Designing a minibinder against SdhE

How can a small helical protein grip a surface that is partly greasy and partly charged? This site on the FAD assembly factor SdhE, from unclassified Gammaproteobacteria, mixes aliphatic and aromatic side chains with glutamates and arginine. A binder must cover the nonpolar groups while leaving the charges with partners or water.

Target sequence: MEEVSETRSQTELNRLRWRSRRGMAELDVLFVPFFEEAFDALNAEMKEVYARMLDEEDPELWSWFSEQSAPNDPQYRSLVSLMLSRVRPNDS

Starting binder, 70 residues: SLAELRAERRRLVGEFIETMSRFQRLIEAAERRGRREEARRLRREMERARRKYMREHRRIQEEIERARQQ

Backbone model:
Amino acid sequence: MEEVSETRSQTELNRLRWRSRRGMAELDVLFVPFFEEAFDALNAEMKEVYARMLDEEDPELWSWFSEQSAPNDPQYRSLVSLMLSRVRPNDS
Amino acid sequence: SLAELRAERRRLVGEFIETMSRFQRLIEAAERRGRREEARRLRREMERARRKYMREHRRIQEEIERARQQ
């Protein structure tokens, strides 16, 4: 009999889901599907990075995802790159 | 299939982000150069493109939601 230890509660997941909806259309269409499709497969480090990134301001986030600037934090750079790679037509 | 719809949604999001990014850069350049009429025209074009992509995104999102409920 194996019991799955809950490392991330449903309450925490619901909070992250809510925060993934930014109210800015450009970010919403990126963040919401990413959380639905890709978040669970992230390793623990990147899940923490995602949660922290949701605290950033929408104009800053948009500047990163539109590639008008790059985040100074290398973990944010990695996550932004990963998120963009999923929506680019780079796999054939 | 659900997988195909999600792949199409990802493709649409990528096209949307690239298009909005390109308009943002053009508008900022026009504003820096004092080209107010050009900036206004670009904003109108960007808004038309935004509405088109959001309609398509909503349609695909509704298809995904219906597929998930089955």

All structures and binding outcomes here are computed, not measured. The binder meets the target with two helices, the first spanning the site and the second lying by target A25, E26 and V29. Each trial mutates the best binder so far, called the reference.

1. Should R9V, in the first helix, bind worse than the reference? Yes, far worse in the prediction. Binder R9 rests against target P33 and forms salt bridges with E36 and E37. Valine is short and uncharged, and holds no steady contact. Binder R6 and R10 also lose E37, suggesting that R9 steadies this end of the helix.

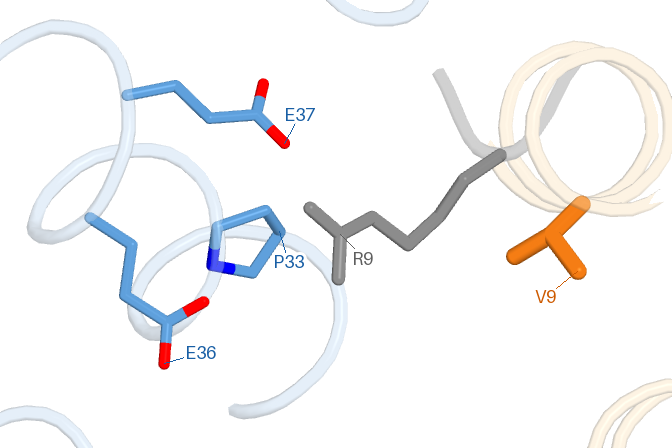
R9V near target P33, E36 and E37, with the old side chain gray, the new one orange and target residues blue. Here and below, any dashes link polar atoms that lie close in one sampled model; the text follows the consensus of the predictions, so the two can differ.

2. What is the predicted effect of R9L with M20I? Decline, and a large one. Leucine keeps none of the contacts of binder R9, and binder R6 leaves target E37. Further along the helix, I20 touches target W62 just as methionine does. The lost arginine is the likelier cause, though this pair cannot prove it.

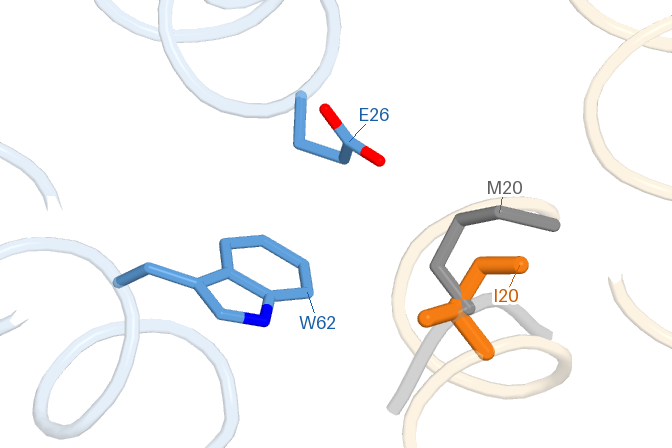
M20I beside target E26 and W62.

3. If built, would F16M with I17V beat the reference? Most likely, yes. In the middle of the first helix, M16 keeps the contact with target E26 but gives up V29. V17 retains target W62 and adds L30, while binder E18 gains a salt bridge to target R88. Smaller side chains may let the helix settle better, but neither mutation can take sole credit. Both enter the reference.

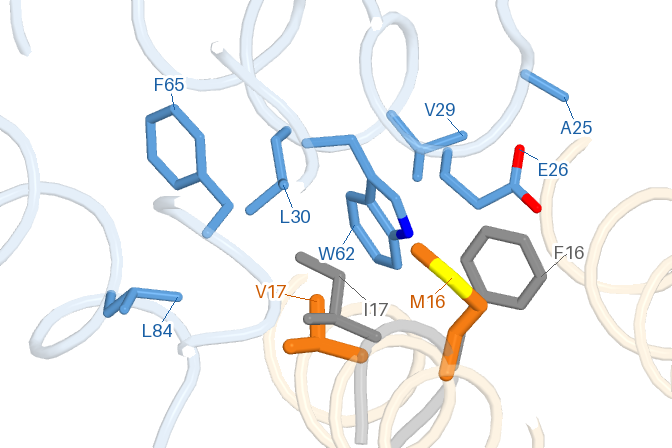
F16M and I17V among target A25, E26, V29, L30, W62, F65 and L84.

4. Is R9Y with R10L expected to weaken binding? Yes, greatly. Binder Y9 still meets target P33 but cannot form salt bridges with E36 and E37. L10 keeps target R86 while losing E37 and V87. Binder M16 regains target V29, but that apparently cannot make up for removing positive charge opposite the glutamates.

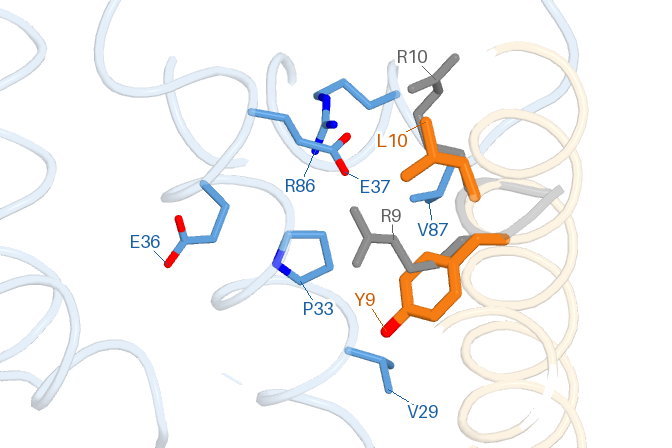
R9Y and R10L with target V29, P33, E36, E37, R86 and V87.

5. Which word sums up the prediction for R10K with S21R? Decline, a steep one. In the reference, binder R10 pairs with target E37, and S21 hydrogen-bonds to the backbone of target S66. The variant cannot be placed reliably, so there are no new contacts to interpret. Lysine preserves the charge and arginine might crowd the space serine occupies, but the cause remains open.

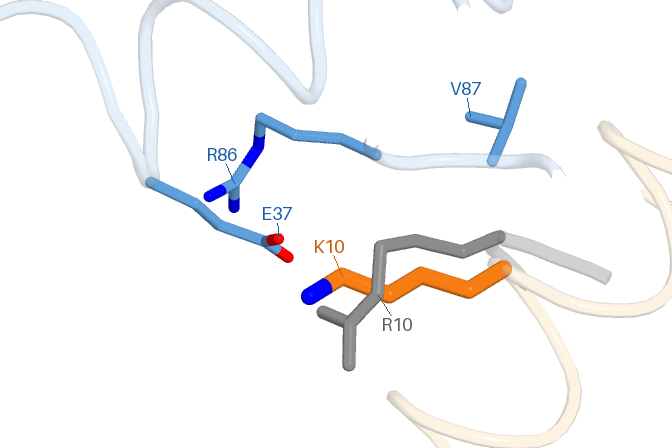
R10K near target E37, R86 and V87.

6. Would R10F, once made, outdo the reference? Probably not; it is predicted to fall far short. Binder R10 bridges to target E37 and lies against V87 and the like-charged R86. Phenylalanine keeps only V87, and binder R9 loses target E36. Binder M16 and R50 gain target A25, and M20 gains E26. A rigid ring may fit this charged edge poorly.

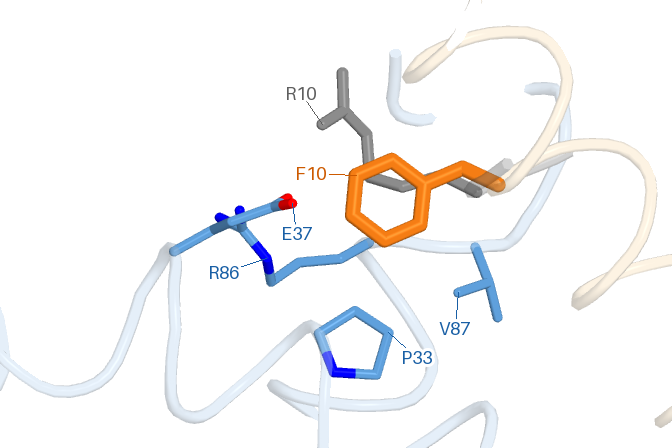
R10F with target P33, E37, R86 and V87.

7. Should R10A with R68G bind less well? No, about the same is predicted, and the reference stays. Binder A10 only grazes target R86 and V87, and position 68, in the second helix, has no steady contact either way. The changes elsewhere match those of R10F, so they do not explain that decline. Unless R68G compensates, the salt bridge from R10 seems dispensable, and the ring itself looks like the problem.

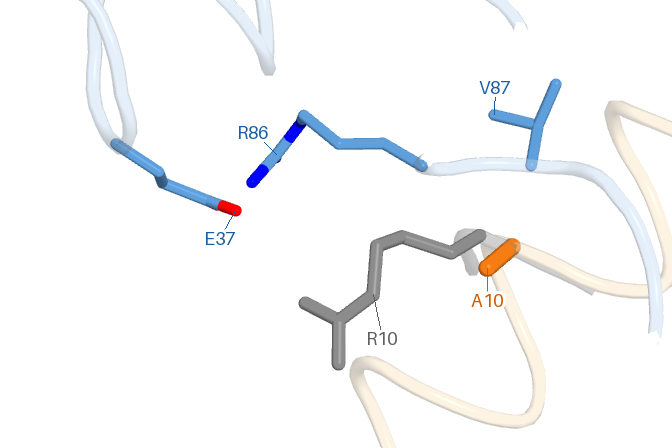
R10A near target E37, R86 and V87.

8. What is V17Y predicted to do to binding? Weaken it, and severely. Binder Y17 keeps target L30 and W62, reaches F65 and L84, and hydrogen-bonds to the backbone of E26. Yet binder R6 loses target E37, and R9 loses P33 and E36. The large ring plausibly shifts the helix, buying local contacts at the expense of distant ones.

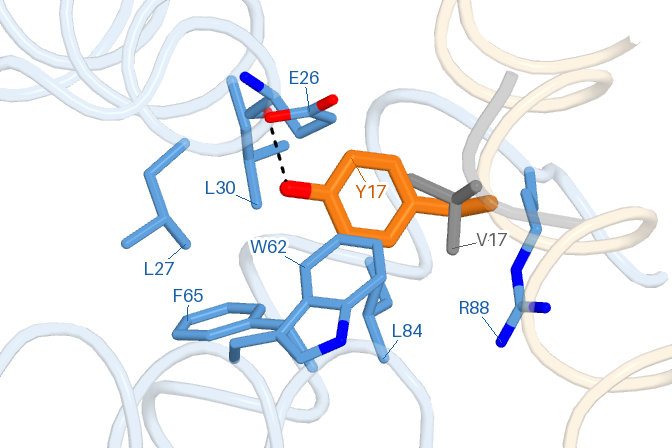
V17Y among target E26, L27, L30, W62, F65, L84 and R88.

9. Could M16Y with Q24Y be expected to beat the reference? Probably not; it would fall well short. Binder Y16 adds target V29 to E26. Y24 keeps glutamine's hydrogen bond to target W62 and spreads onto S66 and Q68. Meanwhile binder R10 loses target V87, and S21 loses its packing against S66. Added bulk may again disturb the fit, though either ring could be responsible.

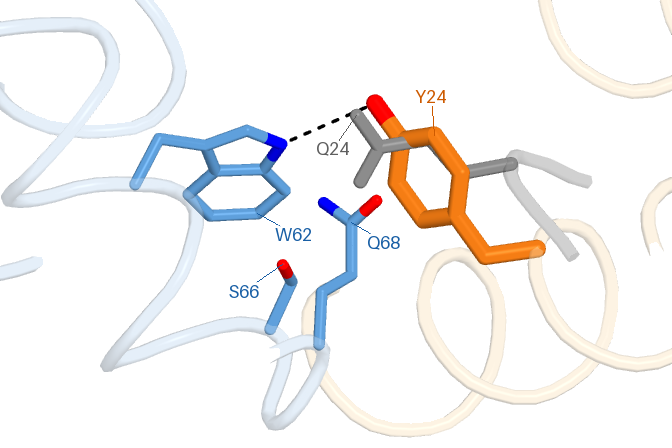
Q24Y beside target W62, S66 and Q68.

10. Should V17F with R68N bind worse than the reference? Yes, far worse by prediction. Like tyrosine, binder F17 extends to target F65 and L84, while binder R6 and R9 lose E37 and E36, respectively. Binder S21 trades packing against target S66 for a hydrogen bond to E67, and M54 gains E26. Binder position 68 still has no steady contact, so the resemblance to V17Y points to ring size.

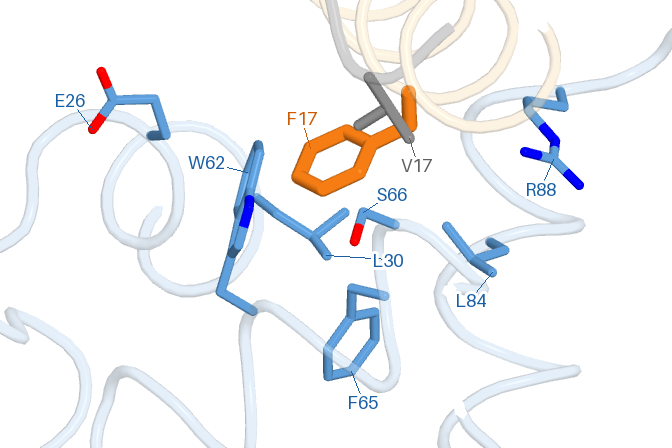
V17F among target E26, L30, W62, F65, S66, L84 and R88.

11. What verdict describes the computed effect of M54Q? Improvement. In the second helix, methionine touches target A25 and V29, whereas glutamine touches only A25. Binder M16 now reaches both, and M20 gains target E26, although R10 loses V87. Glutamine may leave M16 more room while tolerating water better at this edge. M54Q joins the reference.

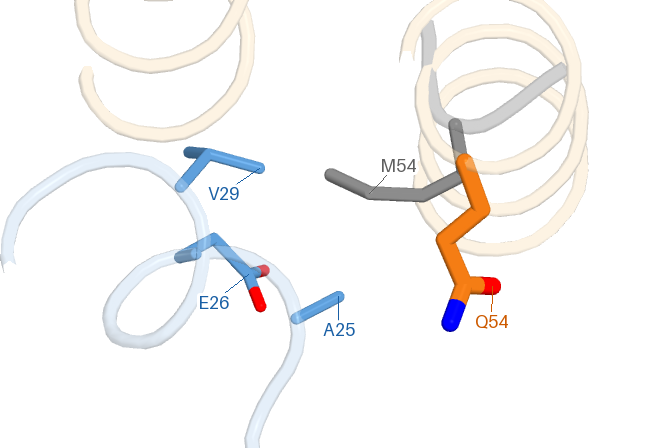
M54Q near target A25, E26 and V29.

12. If V13P were built, would it bind better? Probably not; the prediction is far poorer. Binder P13 touches the same target residues as valine: V29, L30 and V87. But proline lacks the backbone NH that a helix needs and may bend it. That would fit binder R6, S21 and R50 losing their packing against target E37, S66 and A25, respectively.

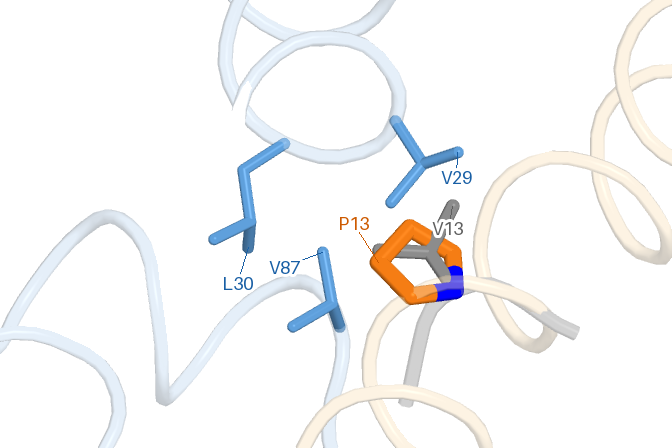
V13P against target V29, L30 and V87.

13. Is E28K expected to bind worse? No, about as well as the reference, which stays. This first-helix position only brushes target Q68 with either side chain. Reversing its charge probably matters little because it has no charged partner on the target.

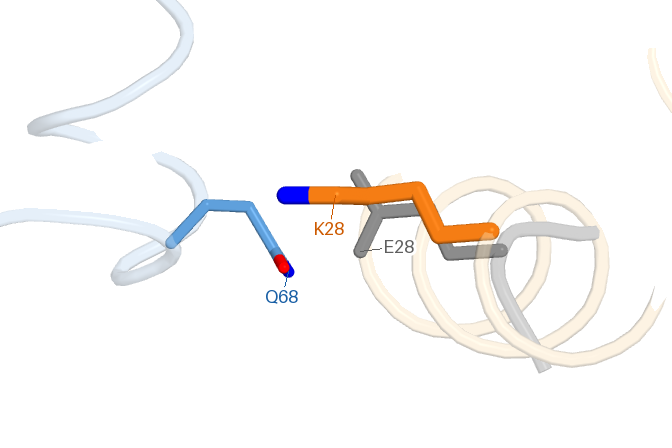
E28K near target Q68.

14. What does the model predict for H57Y? Improvement. Histidine in the binder's second helix touches target V29, and tyrosine covers both V29 and P33. The larger ring appears to shield more nonpolar surface without displacing other contacts. H57Y is carried forward.

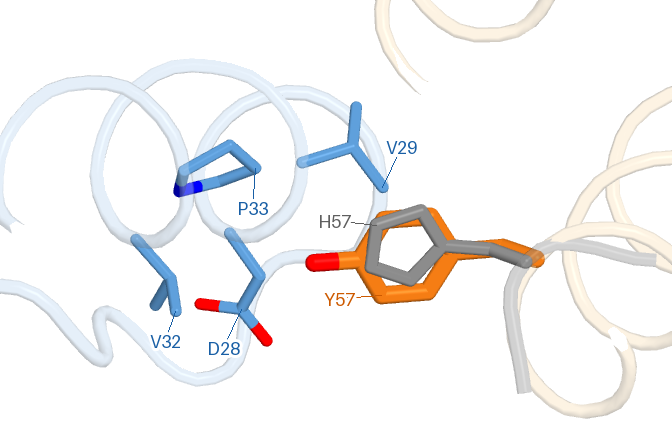
H57Y with target D28, V29, V32 and P33.

15. Would Q24L with E38L surpass the reference if made? Probably not; they are predicted to be even, so neither mutation is kept. Binder L24 replaces a hydrogen bond to target W62 with nonpolar contact and retains Q68. Position 38, in the second helix, stays off the target. Binder S21 gains a hydrogen bond to the target S66 backbone, while M16 loses A25 and V29 and V17 loses W62. These changes may roughly cancel.

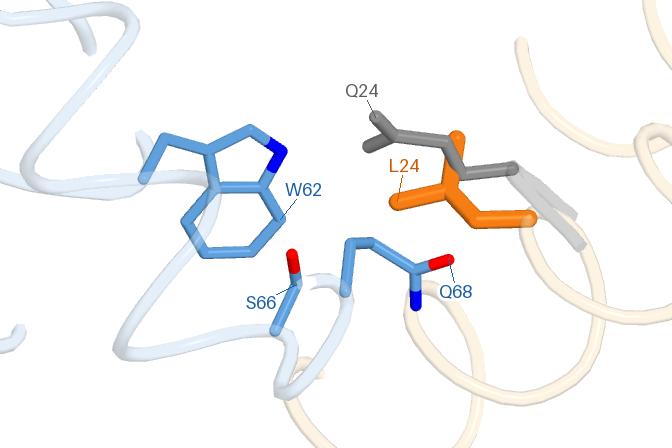
Q24L beside target W62, S66 and Q68.

16. Should R9Y with V17M bind worse? Yes, the predicted drop is large. The pair removes the binder arginine that bridges to target E36 and E37 and lengthens the side chain facing L30 and W62. No dependable binding arrangement emerges, so contacts cannot assign blame, although every earlier variant lacking R9 also fares badly.

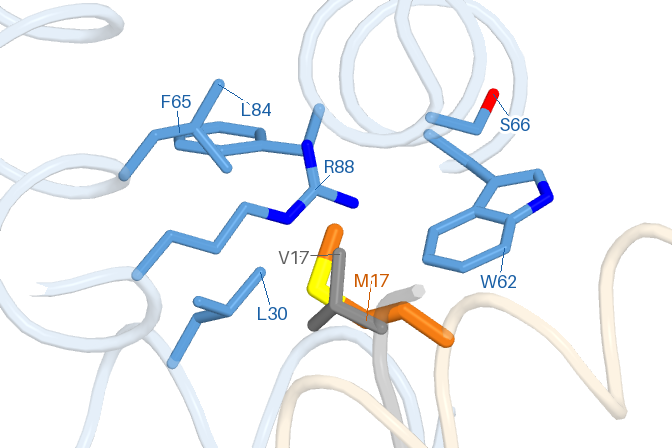
V17M among target L30, W62, F65, S66, L84 and R88.

17. What is the predicted effect of E28T? None to speak of, and the reference stays. Threonine, like glutamate, only skims target Q68. Binder Q24 loses its hydrogen bond to target W62, again suggesting that this bond is not essential.

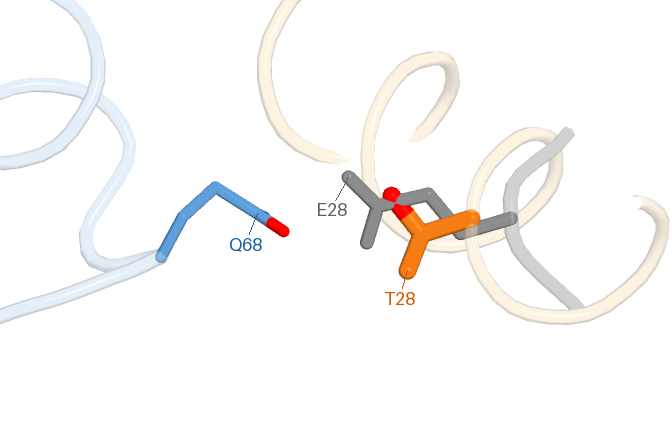
E28T near target Q68.

The best design overall carries F16M, I17V, M54Q and H57Y. It has a confidently modelled interface and is predicted to bind far better than the start.

Final binder: SLAELRAERRRLVGEMVETMSRFQRLIEAAERRGRREEARRLRREMERARRKYQREYRRIQEEIERARQQ

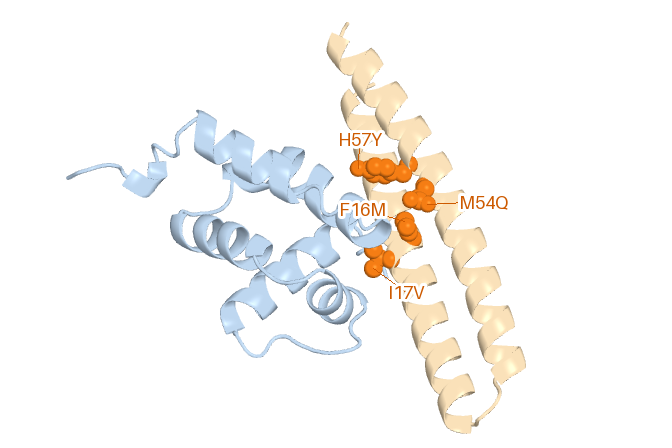
The final complex, with the target pale blue, the binder pale orange and side chains that differ from the start as orange spheres.

What does this target want from a binder? At its acidic end, the predictions favor arginine at binder position 9, reaching target E36 and E37. Across its nonpolar middle, they favor an unbroken helix with modest hydrophobic side chains: V13 against target V29, L30 and V87, M16 against A25, E26 and V29, and V17 against L30 and W62. Binder M20, S21 and Q24 continue the interface toward target W62, S66 and Q68, though none is tested alone. On the second helix, the predictions favor polar Q54 beside target A25 and aromatic Y57 over V29 and P33, with R50 still pairing with E26.

Binder position 28 appears tolerant, as does alanine at 10 when accompanied by R68G. The predictions argue against uncharged replacements at 9, phenylalanine at 10, proline at 13 and aromatic rings at 17. Extra contacts seem to help only when the rest of the binder stays seated.